# Designing a minibinder against a GAF domain

The surface this binder covers is built from helices and neighbouring loops, and it mixes hydrophobic side chains with charged ones. It belongs to a GAF domain-containing protein from Alteromonadaceae, and the binder is a helical protein of 80 residues.

Target sequence: MDIDSLTQLSINLSNPDLDQSKQLKMVCYAIGDTIEGANRVSLWKFDENKTAINCIAMMADGEFSEPEGVVLSAEDYPEYFNAILESDVIRAPDARNHPHTMCFNKAYFPAVNVYSLLDYIFSNDFAPFGIICCESVGHIVEWSDQDLANLKRAARIVSIFSNIRNLA

Starting binder: MRLEEEALESLDEVIRLVRAVGGRVSPYAAEIIVAAFRAAVEILGKNPRVRRRARESLRELRKLLPSPEIDRFVRRLERR

Structure prediction before any mutation:
């Protein structure tokens, strides 16, 4: 009886002994392991008015962190915020030329050397709460239909089983 | 129909968890499961098109994780 890796994530997140930091690390690791081209995986939390996102977890270069003060605003990136809040998803293999993500060319993409982006909203009681962001540093990755399906499932698992709503 | 689809897929994900552990869930996990079902049933019970699928999911959960609280949820949904 094989348990798929995302079902295993849901089992692990259902463990009352995990602190939030371990949950965040498990989520980032499982997503990066499942979505092969995603060499940068991060979790972001919306502010109350959905006008900014704050990075709450980052897995890049094999290192996990919980950044402080890393914020992206709708004022700076309106095309991205409008698109992700309307559709729950942005699939941008050529993110520097994609109409919803090219706004990041002015600062974010050069700073982190990202070329591809696959983002999906996760929720609290079916209301948007944050974003799971899968990115490729250094080169373009063509996101497959299976990559998107796996990210959607991961977002659902995070929404149901994680304790992310308790994050400050 | 997007919200109903997400609710149905949430029920499917919870059923995958319960099957994988053979219905041996902690009280902590049980509270998560009940909360997820309560939220999904609120969405799904309003749409007769998807109500049948929701009822089937609840009956499956009841078989795998019998409890008085789950029995009350299934009975409430079946009356509607």
């Amino acid at each position: 009886m094989d348990i798929d890796s995302l079902t295993q994530l849901s089992i692990n997140l259902s463990n009352p002994d995990l602190d939030q930091s371990k949950q965040l690390k498990m989520v980032c690791y499982a997503i990066g392991d499942t979505i092969e081209g995603a060499n940068r995986v991060s979790l972001w939390k919306f502010d109350e008015n959905k006008t900014a996102i704050n990075c709450i977890a980052m897995m890049a270069d094999g290192e996990f962190s919980e950044p402080e003060g890393v914020v992206l605003s709708a004022e700076d990136y309106p095309e991205y915020f409008n698109a992700i809040l309307e559709s729950d998803v942005i699939r941008a293999p050529d993110a520097r030329n994609h109409p919803h993500t090219m706004c990041f060319n002015k600062a974010y993409f050069p700073a982190v050397n990202v070329y591809s982006l696959l983002d999906y909203i996760f929720s609290n009681d079916f209301a948007p709460f944050g974003i799971i962001c899968c990115e490729s540093v250094g080169h373009i990755v063509e996101w497959s239909d299976q990559d998107l399906a796996n990210l959607k499932r991961a977002a659902r698992i995070v929404s149901i089983f994680s304790n992310i709503r308790n994050l400050a | 129909m997007r919200l109903e689809e997400e609710a149905l897929e949430s029920l499917d994900e919870v059923i995958r968890l319960v099957r994988a552990v053979g219905g041996r869930v902690s009280p902590y996990a049980a509270e998560i499961i009940v909360a997820a079902f309560r939220a999904a049933v609120e969405i799904l019970g309003k749409n007769p098109r998807v109500r049948r699928r929701a009822r089937e999911s609840l009956r499956e959960l009841r078989k795998l994780l019998p409890s008085p609280e789950i029995d009350r949820f299934v009975r409430r949904l079946e009356r509607r």

Every complex here is a computed model, and every binding outcome is a prediction rather than a measurement. Each round makes replacements in the current lead, initially the starting binder.

## Round 1: E13W and I32E

Problem: Binder E13, in helix 1, forms a salt bridge with target R153 and touches I157. Binder I32, in helix 2, rests against target I160 and F161. Is the E13W/I32E variant predicted to bind more strongly than the current lead?

Solution: No, far more weakly, and it has no reliable pose. Losing a charge pair and pushing a carboxylate against hydrophobic residues could each be responsible.

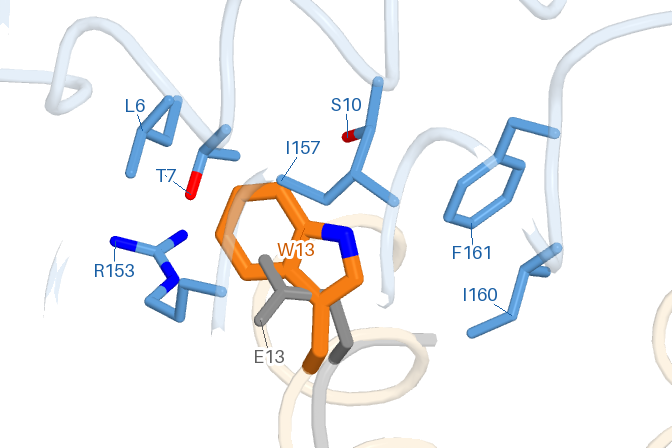
E13W laid onto the earlier design's pose near target R153, I157 and I160, with the old side chain gray, the new one orange and target residues blue. Only one of the repeated predictions is pictured each time, with dashes for its possible hydrogen bonds; a bond that most other predictions lack is treated as absent in the text.

## Round 2: E9A and L17Y

Problem: In helix 1, binder E9 lies against target R156 in a salt bridge, while binder L17 touches target I11 and F161. How do E9A and L17Y affect predicted recognition?

Solution: Recognition improves, and this becomes the current lead. Y17 keeps the leucine's partners, reaches target S10 and S14, and hydrogen-bonds to S14. A9 still touches target R156, whose salt bridge passes to binder E6. Tyrosine plausibly suits this partly polar patch, though neither replacement is tested alone.

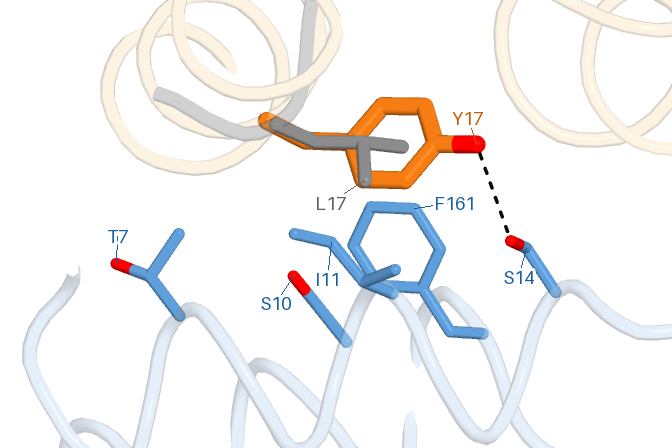
L17Y with target S10, I11, S14 and F161.

## Round 3: R2K and S10E

Problem: In helix 1, binder R2 hydrogen-bonds to the backbone of target E86 and pairs with D88. Binder S10 touches target F126 and R156. Should R2K with S10E be considered a predicted gain of binding?

Solution: No, it loses heavily, and the model cannot place it with confidence. Lysine may fail to reproduce arginine's hydrogen bonding, or glutamate may be too large and charged beside target F126.

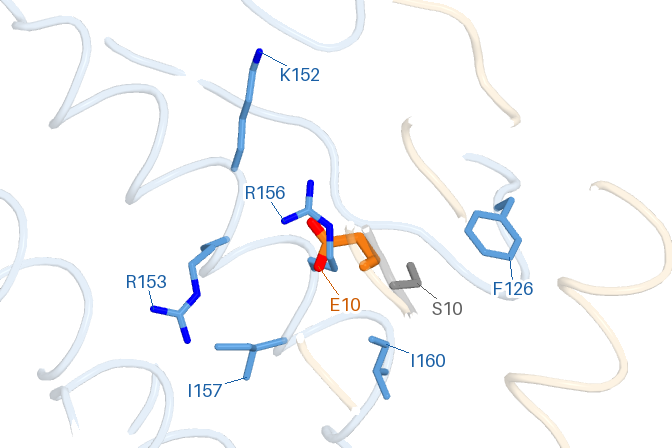
S10E laid onto the earlier design's pose near target F126, R156 and I160.

## Round 4: S10T and A30R

Problem: Binder S10 sits against target F126 and R156, while binder A30, in helix 2, has no lasting contact. Do S10T and A30R make a weaker predicted binder?

Solution: Not weaker; stronger, in fact, and both are carried forward. T10 touches target F126 and I160, whereas R30 stays off the interface. Threonine's extra methyl group probably fills hydrophobic space, although an indirect contribution from R30 remains possible.

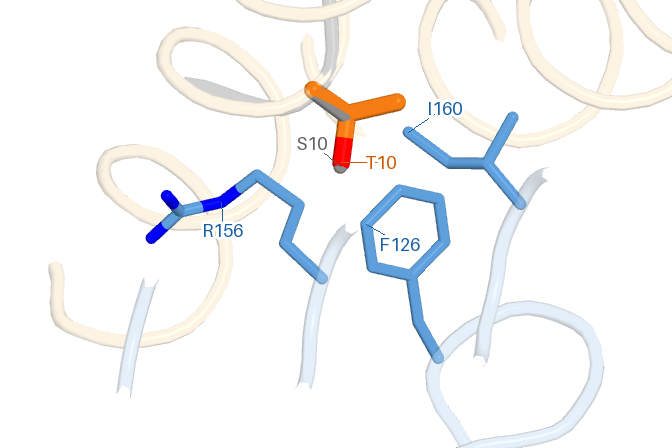
S10T with target F126, R156 and I160.

## Round 5: A7F and R19W

Problem: In helix 1, binder A7 touches target F126, and binder R19 has no persistent partner. Is the A7F/R19W variant expected to bind more strongly?

Solution: No, more weakly. F7 still meets target F126, and W19 finds no partner. The contacts leave the loss unexplained, though crowding or an exposed tryptophan could contribute.

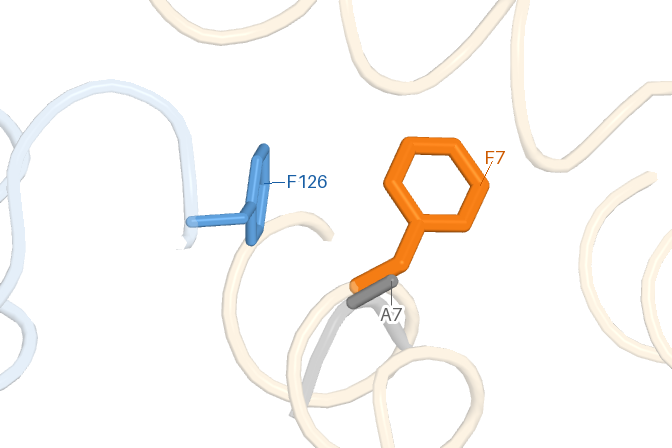
A7F with target F126.

## Round 6: L3F and I43L

Problem: Binder L3, in helix 1, and I43, in helix 2, both lean on target F126. What do L3F and I43L do to modelled recognition?

Solution: It looks essentially the same, so the current lead stays. L43 keeps its contact, F3 only grazes target F126, and binder A7 loses touch with it. This edge of the interface seems to tolerate some hydrophobic variation.

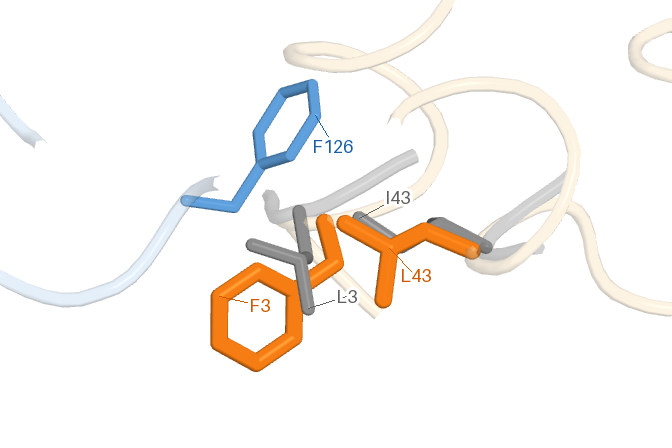
I43L and L3F with target F126.

## Round 7: L3I and E13W

Problem: Binder L3 touches target F126. Binder E13 pairs with target R153 and now lies along R156, I157 and I160. Does L3I with E13W count as a predicted gain?

Solution: No, it is a large loss, with no dependable pose. E13W has now accompanied this result twice, while position 3 has tolerated another replacement. Suspicion therefore falls on tryptophan, which is bulky and cannot form the salt bridge.

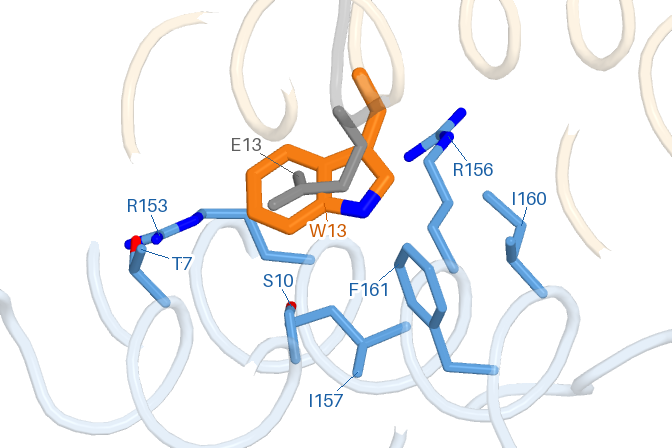
E13W near target R153, R156, I157 and I160.

## Round 8: E13D and A40I

Problem: Binder E13 spans target R153, R156, I157 and I160, and binder A40, in helix 2, touches target F126. Do E13D and A40I weaken predicted binding?

Solution: Yes, greatly. D13 forms salt bridges with target R153 and R156 but leaves I157 and I160. I40 still touches target F126, while binder V14, A20 and A39 lose contacts. Aspartate may be too short to supply glutamate's packing, or isoleucine may wedge the surfaces apart.

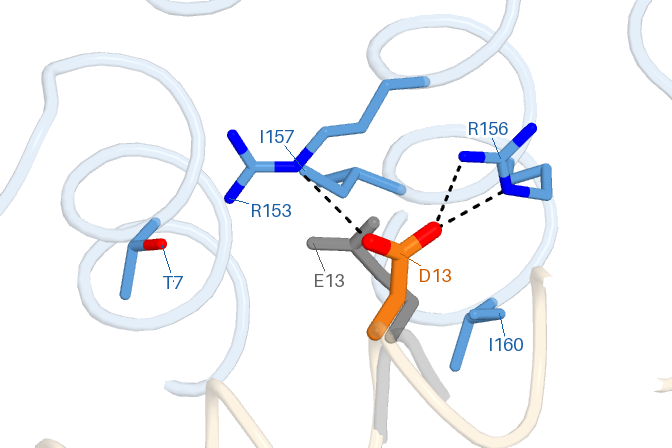
E13D with target R153, R156, I157 and I160.

## Round 9: A9R and A40P

Problem: Binder A9 touches target R156, and binder A40 touches target F126. Is the A9R/A40P variant a stronger binder in the model?

Solution: No, it is much weaker. Both positions keep their partners, but R9 brings positive charge beside target R156, and binder T10, A20 and A39 lose contacts. Repulsion is a likely cause, as is proline disturbing helix 2.

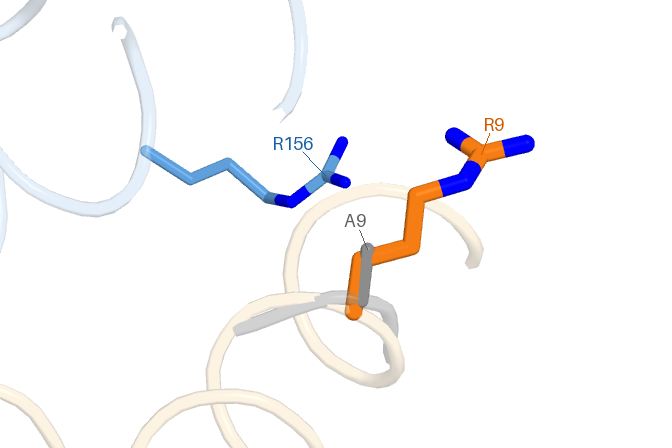
A9R with target R156.

## Round 10: Y28K and A40L

Problem: In helix 2, binder Y28 covers target S14, N15 and P16, while binder A40 meets target F126. How is recognition predicted to respond to Y28K and A40L?

Solution: Recognition suffers. K28 retains only target P16, and L40 stays against F126. Losing the ring's broad coverage may explain this, but so may extra bulk at position 40.

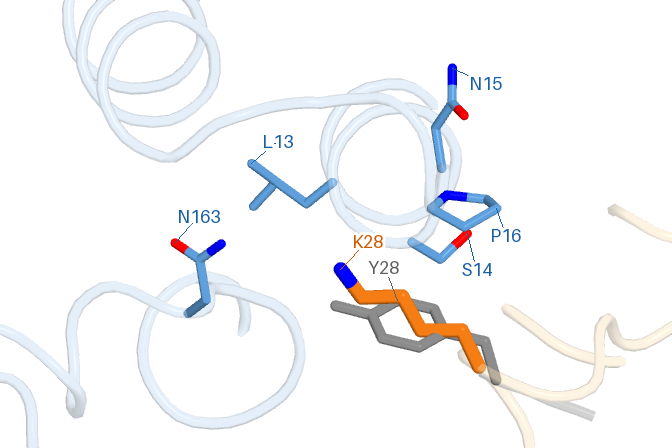
Y28K with target S14, N15 and P16.

## Round 11: V14L and E56G

Problem: Binder V14, in helix 1, touches target I160, and binder E56, in helix 3, has no regular contact. Should V14L with E56G be considered a predicted gain?

Solution: Yes, it gains binding and becomes the current lead. L14 still touches target I160, and G56 remains off the interface. Binder R2 settles against target D88, while binder R16 stops pressing on target R153. Leucine may fit more snugly, but its effect cannot be separated from that of G56.

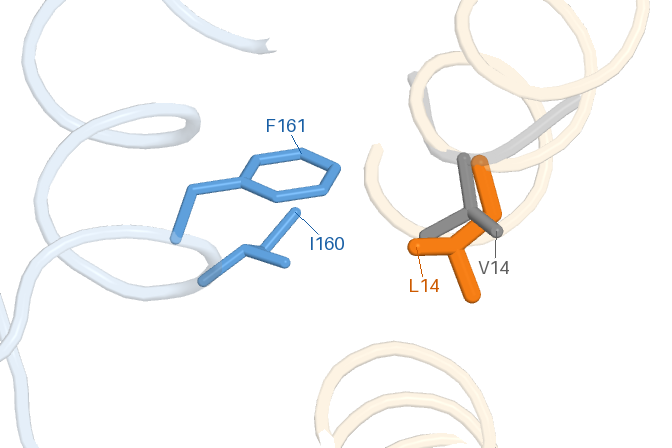
V14L with target I160 and F161.

## Round 12: A39R and R51K

Problem: Binder A39, in helix 2, touches target D125 and F126. Binder R51, in helix 3, has no steady partner. Do A39R and R51K make a weaker predicted binder?

Solution: Not weaker, just about equivalent, and neither is kept. R39 adds a salt bridge with target D125, K51 stays uninvolved, and binder A40 loses target F126. The new charge pair may barely repay the cost of shedding water.

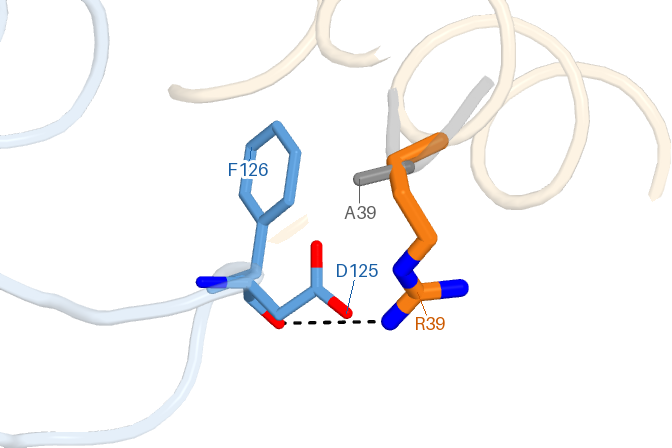
A39R with target D125 and F126.

## Round 13: V18L and A39R

Problem: Binder V18, in helix 1, makes no lasting contact, and binder A39 again starts against target D125 and F126. Is the V18L/A39R variant predicted to be stronger?

Solution: No, roughly equivalent, so the current lead stands. L18 gains no partner, and R39 again pairs with target D125. Seeing this with different accompanying replacements suggests that the bridge adds little.

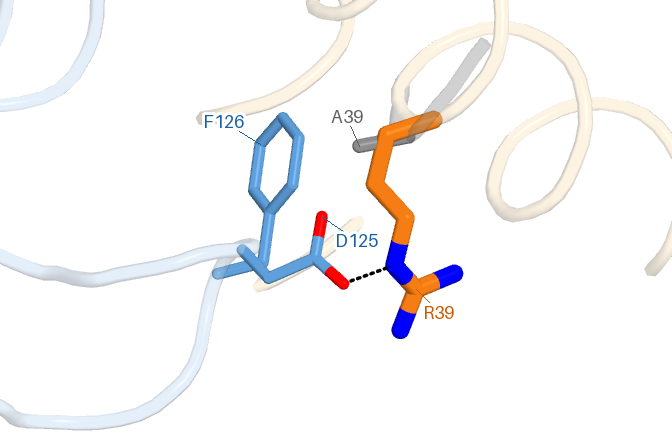
A39R beside target D125 and F126.

## Round 14: R49E and R79A

Problem: Neither binder R49, in helix 3, nor R79, in helix 4, consistently touches the target. What effect do R49E and R79A have on computed recognition?

Solution: It looks essentially unchanged, and the variant is not adopted. Neither new residue engages the target, which probably explains why the charge changes matter so little.

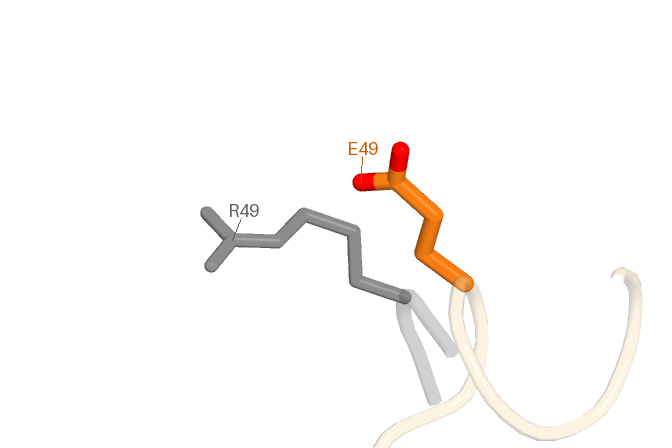
R49E, with no target residue close enough to be drawn.

## Round 15: L14V and Y17S

Problem: Binder L14 touches target I160. Binder Y17 covers target S10, I11, S14 and F161, with a hydrogen bond to S14. Is L14V with Y17S a predicted gain of binding?

Solution: No, it loses a great deal. V14 keeps target I160. S17 touches target F161 and hydrogen-bonds to target S10, but gives up I11 and S14. Since valine served in earlier leads, the missing tyrosine ring is probably the larger cost.

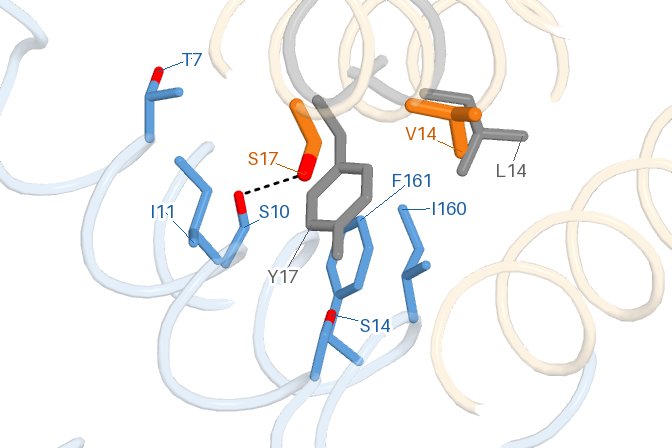
Y17S and L14V with target S10, I11, S14, I160 and F161.

## The final design

The best design comes from round 11 and carries E9A, S10T, V14L, L17Y, A30R and E56G. It is predicted to bind far better than the starting binder, with a confidently modelled interface.

Final binder: MRLEEEALATLDELIRYVRAVGGRVSPYAREIIVAAFRAAVEILGKNPRVRRRARGSLRELRKLLPSPEIDRFVRRLERR

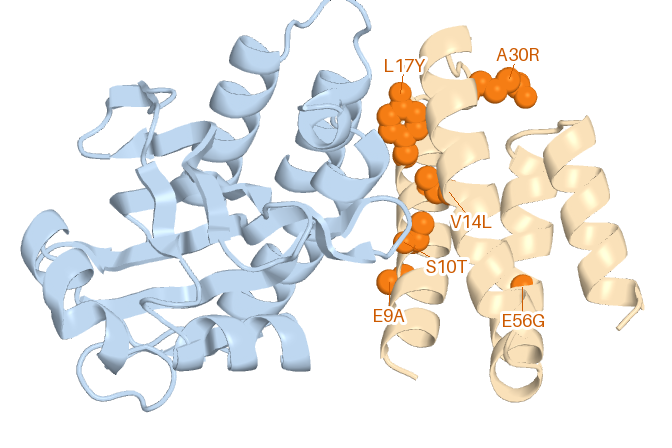
The final complex, with the target pale blue, the binder pale orange and side chains that differ from the start as orange spheres.

## What this target wants from a binder

Because replacements come in pairs, preferences at single positions are inferences. The predictions favor close hydrophobic packing on target F126, I160 and F161, supplied by binder T10 and L14 in helix 1 and by I32, small A40 and I43 in helix 2. They favor tyrosine at binder position 17, combining a broad ring with a hydrogen bond to target S14, and another at 28 to cover target S14 through P16.

Among charged contacts, they favor keeping binder E13, which reaches target R153 while lying along I157 and I160. The best design also pairs binder R2 with target D88 and binder E6 with target R156, leaving alanine at position 9. An extra bridge to target D125 brings no clear predicted benefit.

The predictions advise against tryptophan or aspartate at binder position 13, serine at 17, positive charge at 9, acidic residues at 10 or 32, lysine at 2 or 28, and bulk at 7. At position 40, they favor keeping alanine over larger side chains or proline.